Q: The target is a DUF3617 domain-containing protein from an unclassified Sphingomonas.

Target sequence: MNRIALAPIALAFALAACNQGPSVSLTNASPEEVAKAVDKAGANQKMKPGQWELKLEVIEIEGPGITPDMQAAMKAQGSRTDSKCVTKEDVDKPMSEILAGAPSSQCKFSKYSIQGGKVESEMSCPGPGGAMTIKSDATYTDESITAVAETNMTMPTGKAHSKMRISGKRTGECTTPAAPAKK

Starting binder: DEEEDEETEEEIREFFRKFNELMDKAQEEGSFAGVLEGMLDLMKEHPPSGPMQFLFYFSLAMAFVYAFLL

This is the structural model for those sequences.
């Protein structure tokens, strides 16, 4: 009689039921270190291939020399809605490849974590009057994402602040081609 | 100065026009990786000053959010 085998099977089912997603937890890390950790954990593959509707909203924007009329223009002209075919190739692309051509070595993440479909990040970059900080919080599934990002910056002329909201939803199979145009 | 405010608003419009063209092109090509590179090129061609420095850094924050969240 193999009575002992039942206990290991029950534990395995409990672990599978927890839906172990990718997790990342870094402090005081460079963007390159973050990208490598995300790729190693498989956490760069958030989106299911398909047609995605993406929305970016500028919610708050304040700074030296920015009048209420300028704030209104920035909110109206900085907000956008996009529709994009996300391919398997796009999803499979490592974050370290996406960042390979971008100079970001002067920025540093004081915190970057992914756990249970939630991303939290705090990044600092050098600026003329002090560091610019970006704080981001996102919640995602393979068919949706919502995120809020707040930027604070100290300039010689005063302090600047912004807040933006990003949302995305998969609406089905691609209706637009993703392949690069020959011409 | 009212003239400076109008010029800054014009710069904001022109910046977002170019930024939105970059985003449209990246979507047409099917890769958001090019947004980061295109933003850096835009900064070289149109060096920011005054309030436009904030706008460049804000747009860079947008690109990083896309790169690290999406």
């Amino acid at each position: 009689m193999n009575r002992i085998a039942l206990a290991p099977i029950a534990l395995a089912f409990a672990l599978a039921a927890c839906n172990q997603g990718p997790s990342v937890s870094l402090t005081n890390a460079s963007p390159e270190e973050v990208a490598k950790a995300v790729d190693k954990a498989g956490a760069n593959q958030k989106m299911k291939p398909g047609q995605w509707e993406l929305k970016l909203e500028v919610i708050e924007i304040e700074g030296p020399g920015i009048t209420p009329d300028m704030q209104a223009a920035m909110k109206a002209q900085g907000s956008r809605t996009d529709s994009k075919c996300v391919t398997k190739e796009d999803v499979d692309k490592p974050m370290s490849e996406i960042l390979a051509g971008a100079p970001s070595s002067q920025c540093k993440f004081s915190k970057y974590s992914i756990q249970g479909g939630k991303v939290e990040s705090e990044m600092s970059c050098p600026g003329p009057g002090g560091a610019m900080t970006i704080k981001s919080d996102a919640t995602y599934t393979d068919e949706s994402i919502t995120a809020v990002a707040e930027t604070n910056m100290t300039m010689p002329t005063g302090k600047a602040h912004s807040k933006m909201r990003i949302s995305g939803k998969r609406t089905g199979e691609c209706t637009t081609p993703a392949a690069p145009a020959k011409k | 100065d009212e003239e400076e405010d109008e010029e800054t608003e014009e710069e904001i419009r022109e910046f977002f026009r170019k930024f939105n063209e970059l985003m449209d092109k990246a979507q047409e090509e099917g890769s958001f990786a090019g947004v980061l590179e295109g933003m850096l090129d835009l900064m070289k061609e149109h060096p920011p000053s005054g309030p436009m420095q904030f706008l460049f850094y804000f747009s860079l924050a947008m690109a990083f959010v896309y790169a690290f969240l999406l």

A: All structures and binding outcomes here are computed predictions, not measurements.

Q: What does D24->R/F54->R do to the binder?

A: These positions, in helices 1 and 3, have no assignable contacts because the starting design docks unreliably. The predicted effect is negative, so the start remains the running best. The mutant's placement is also uncertain, leaving the loss unexplained.

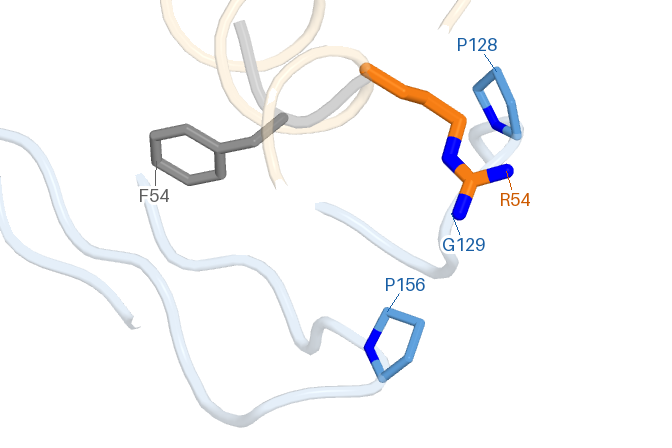
F54->R near target P128, G129 and P156, with the old binder overlaid on the new pose, the old side chain gray, the new one orange and target residues blue. Only one of the repeated predictions is pictured each time, with dashes for its possible hydrogen bonds; the text goes by what most predictions agree on, which may be fewer bonds.

Q: And A33->L?

A: Binder A33, in helix 2, likewise has no dependable partners. The prediction hardly moves, and the mutation is dropped. The binder still lacks a convincing position on the target.

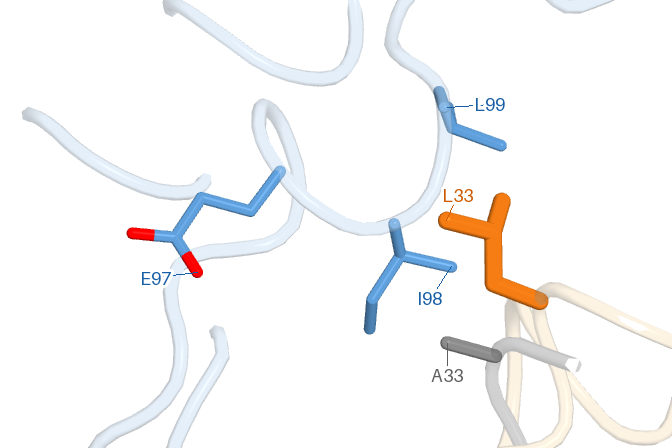
A33->L with target E97, I98 and L99.

Q: What about F16->Y/L55->V?

A: These sit in helices 1 and 3, their contacts undefined. The pair comes out ahead in the prediction and becomes the running best. A credible interface appears: binder Y16 lies against target M74, Q77 and G78, and binder V55 meets the same methionine. Tyrosine may suit this partly greasy, partly polar patch, but neither mutation can take sole credit.

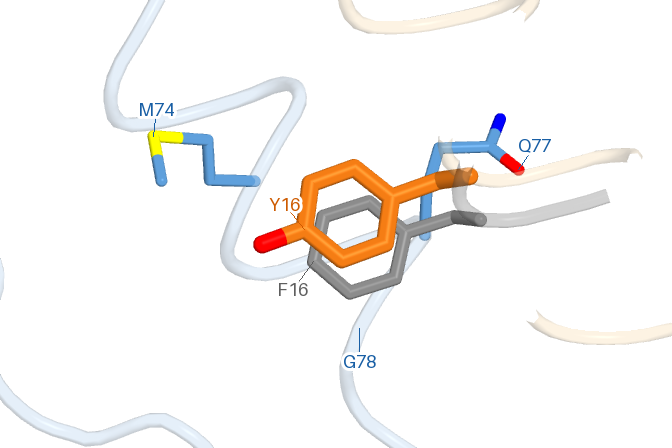
F16->Y with target M74, Q77 and G78.

Q: How does Q27->L fare?

A: Binder Q27, in helix 1, contacts target D82 and K84 and hydrogen-bonds to the backbone of S83. The predicted effect is strongly positive, and leucine is kept. It stays against target D82 and makes a backbone hydrogen bond to K84, while binder L70 loses target L54. Leucine's side chain cannot hydrogen-bond, so the gain may reflect better seating of the helix end.

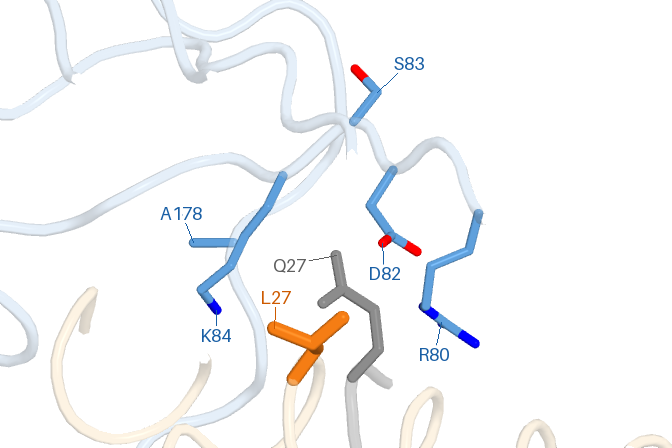
Q27->L with target R80, D82, S83 and K84.

Q: What happens with A33->G/Q53->L?

A: Binder A33 grazes target A100, and binder Q53, in helix 3, rests on target P128 and M155. This step comes out behind in the prediction and is discarded. The glycine only skims target I98 through A102, the leucine shifts to target M153, and binder F68 picks up target P31 and V34. Glycine may loosen helix 2, or glutamine's contacts may be missed.

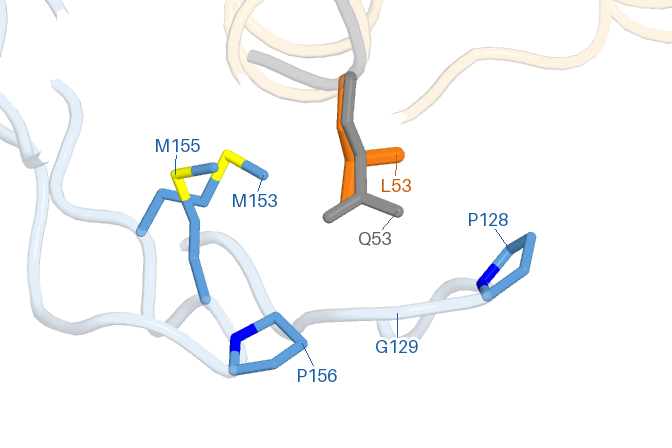
Q53->L with target P128, M153 and M155.

Q: And L36->F?

A: Binder L36, in helix 2, touches target A102 and P103. The predicted effect is positive, giving a new running best. Phenylalanine keeps those partners and adds target L99 and G101, probably because its broad ring covers more of that loop. Elsewhere, binder M23, F64 and L70 gain target R80, L99 and L54, respectively.

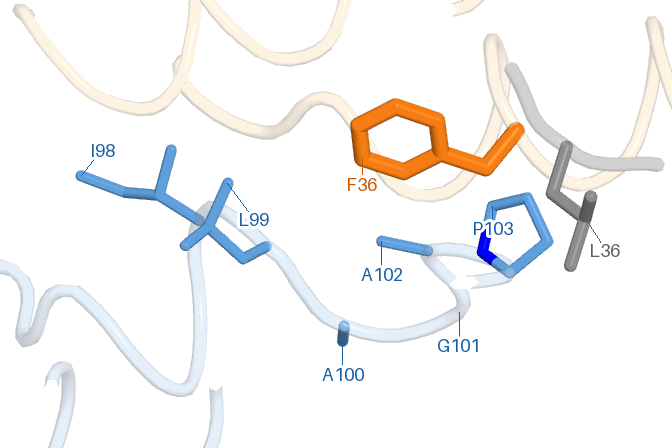
L36->F with target L99, G101, A102 and P103.

Q: What does E9->H/Y16->H do?

A: In helix 1, binder E9 touches target M70 and the similarly charged D69, while binder Y16 covers target M74, Q77 and G78. The pair comes out far behind in the prediction and is dropped. Binder H9 keeps both neighbours, but H16 holds only target Q77. Binder D5 and I12 also lose target M70, and binder G30 loses its hydrogen bond to target K93. The smaller ring at 16 is a plausible cause, though it is not isolated here.

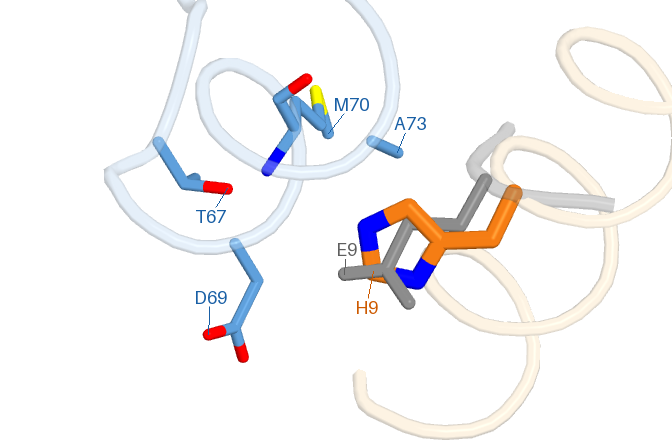
E9->H with target T67, D69, M70 and A73.

Q: How about F58->M?

A: Binder F58, in helix 3, nestles among target V58, I61, M74, S162 and M164. The predicted effect is negative, so phenylalanine stays. Methionine retains only target S162 and moves toward T151 and M153, while binder V65 loses target M164. A flexible chain probably fills this largely hydrophobic pocket less well than a ring.

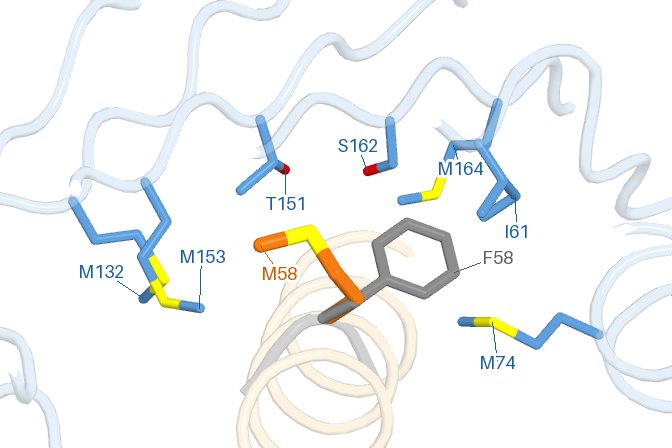
F58->M with target I61, M74, T151, M153, S162 and M164.

Q: And D24->L/F58->L?

A: Binder D24, in helix 1, forms a salt bridge with target R80 close to the negative D82, and binder F58 occupies its pocket. In the prediction this step comes out behind, and neither mutation is kept. Both leucines make only glancing contact, and the salt bridge disappears. Either loss could matter, although an underfilled pocket would agree with the methionine result.

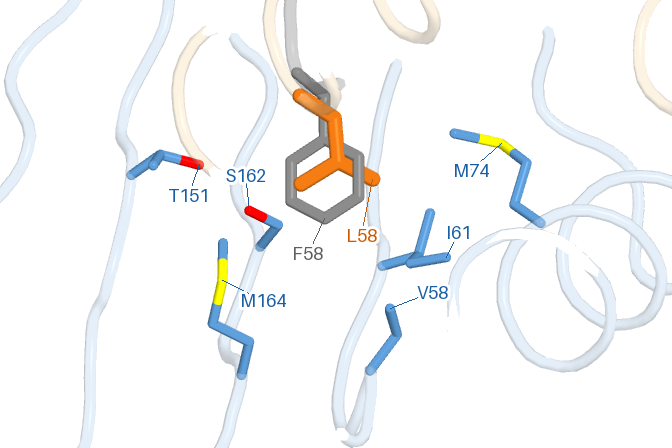
F58->L with target V58, I61, M74, S162 and M164.

Q: What follows from L60->K?

A: Binder L60, in helix 3, leans on target P103. The predicted effect is negative, and the running best stands. Lysine finds no lasting partner, and binder F36 loses target G101, among other shifts. A proline ring offers nonpolar surface, which probably suits leucine better than a charged side chain.

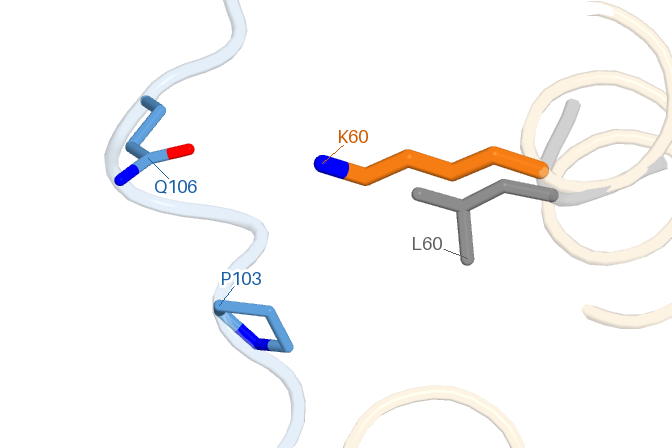
L60->K with target P103 and Q106.

Q: What about Y16->W?

A: Binder Y16 still spans target M74, Q77 and G78. The predicted effect is strongly negative, so tyrosine remains. Tryptophan keeps target Q77 and G78, but both it and binder F58 lose target M74. Histidine also loses that methionine, suggesting that fit at this site matters more than ring size alone.

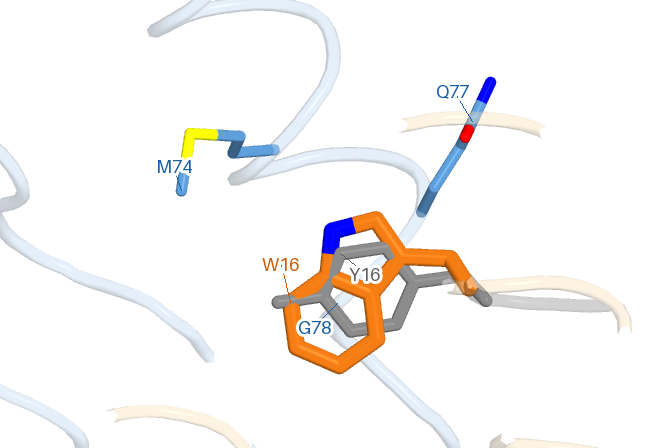
Y16->W with target M74, Q77 and G78.

Q: How does E9->L/L70->M turn out?

A: Binder E9 sits against target D69 and M70, and the binder's terminal L70 touches target L54. The pair comes out ahead in the prediction and is carried forward. Both new residues keep those partners, and binder F54 gains target E62 and G63. Removing the repulsion with target D69 may help. Histidine should remove it too, but that step also changes Y16, and here the two mutations' shares cannot be separated.

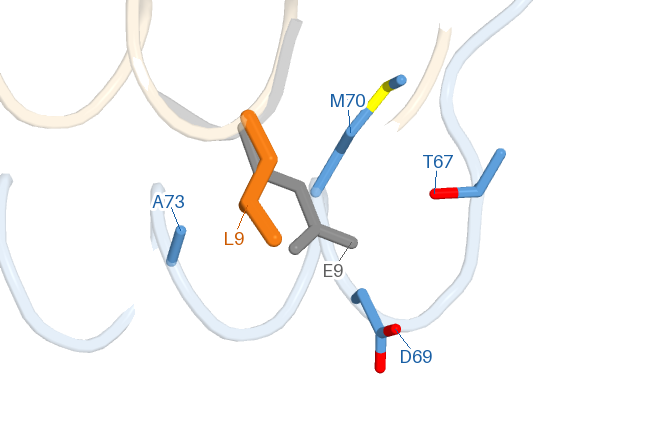
E9->L with target T67, D69, M70 and A73.

Q: And G30->L?

A: Binder G30, in the loop after helix 1, makes a backbone hydrogen bond to target K93. The prediction is about level, so glycine stays. Leucine preserves the bond and adds contact with target D90, K93 and I98. Why that brings no gain is unclear, though charged neighbours may offer leucine little.

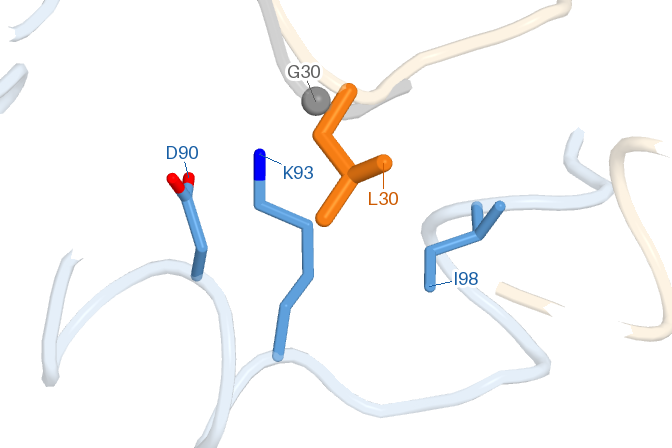
G30->L with target D90, K93 and I98.

Q: What does D5->E change?

A: Binder D5, early in helix 1, touches target M70. The predicted effect is roughly neutral, and the mutation is left out. Glutamate keeps that contact and hydrogen-bonds to target T67, but also approaches the negative target D69, so attraction and repulsion may cancel.

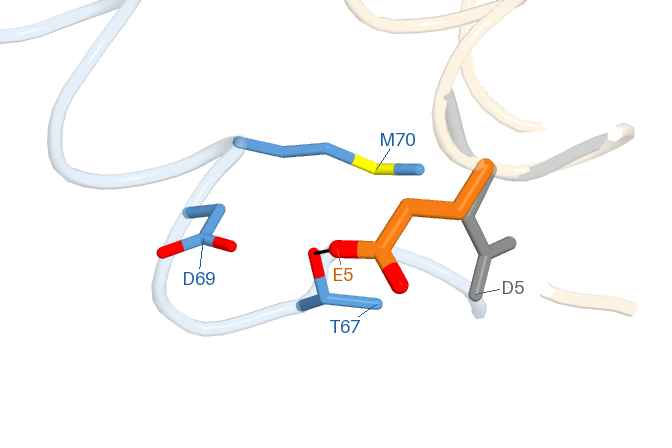
D5->E with target T67, D69 and M70.

Q: How about Q53->E/Y57->K?

A: In helix 3, binder Q53 contacts target P128 and M155, and binder Y57 contacts target P128 and M153. The prediction is essentially unchanged, and the running best stands. Each new residue keeps its methionine but loses the proline. Binder F64 gains target P103 and I134, which might compensate.

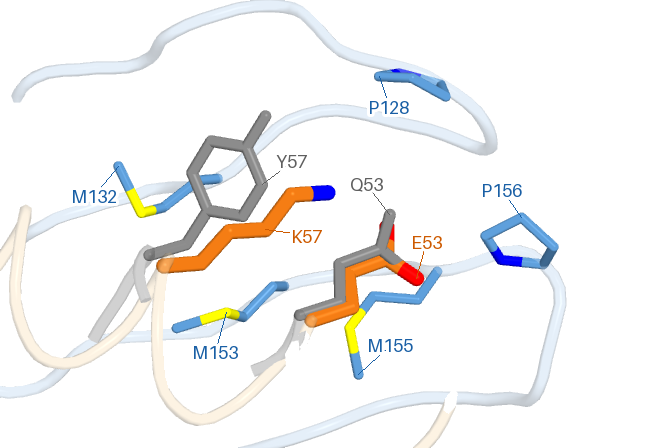
Q53->E/Y57->K with target P128, M153 and M155.

Q: And F32->V?

A: Binder F32, in helix 2, shares a backbone-to-backbone hydrogen bond with target I98. Valine comes out behind in the prediction and is not kept. It only brushes target I98, without the bond, and binder A33 and F36 lose target A100 and L99, respectively. Valine branches close to the backbone and is less suited to helices, so it may disturb this segment's alignment.

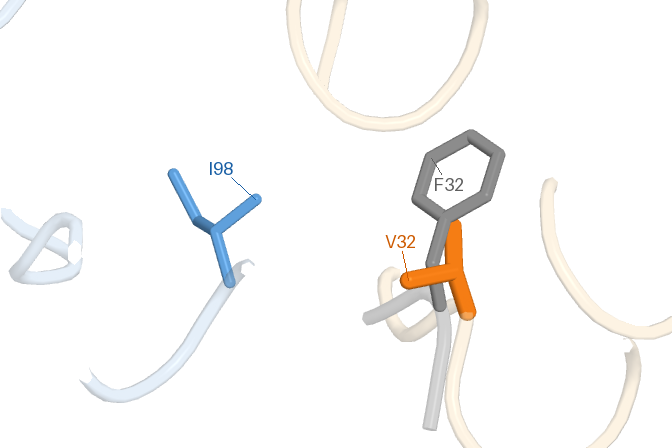
F32->V with target I98.

Q: Which design is best overall?

A: The one carrying E9->L/F16->Y/Q27->L/L36->F/L55->V/L70->M. It comes out far ahead of the start in the prediction, with a confidently modelled interface.

Final binder: DEEEDEETLEEIREFYRKFNELMDKALEEGSFAGVFEGMLDLMKEHPPSGPMQFVFYFSLAMAFVYAFLM

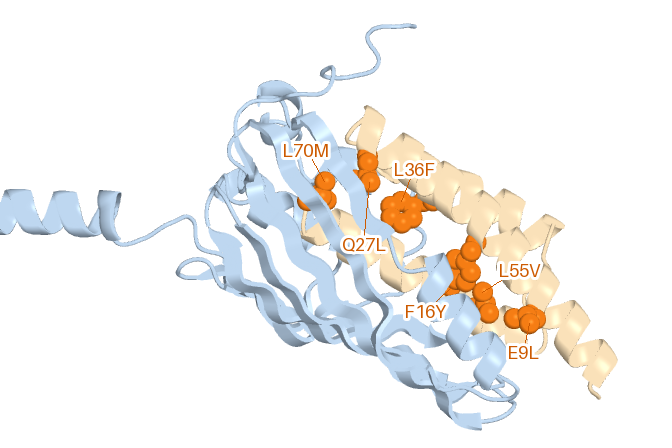
The final complex, with the target pale blue, the binder pale orange and side chains that differ from the start as orange spheres.

Q: What does this target want from a binder?

A: The predictions favor a broad hydrophobic face on helix 3. Binder F54 lies among target I61, I66, M74, M153 and M155, and binder F58 fills the neighbouring pocket, where phenylalanine is preferred over the alternatives tried. Binder L60 supplies nonpolar contact with target P103. Binder F64, Y66, F68 and L69 extend the face, though no step tests them.

On the binder's other helices, the predictions favor tyrosine at 16, reaching target M74, leucine at 27 beside target D82, and phenylalanine at 36 along the target loop from L99 to P103. Binder F32 seems worth keeping with its backbone bond to target I98. An uncharged residue at binder position 9 and the salt bridge from binder D24 to target R80 are plausible preferences, supported only by paired mutations.

They argue against tryptophan or probably histidine at binder position 16, slimmer side chains at 58, lysine at 60 and valine at 32. Extra peripheral contacts, as at binder positions 5 and 30, bring no clear predicted gain in binding.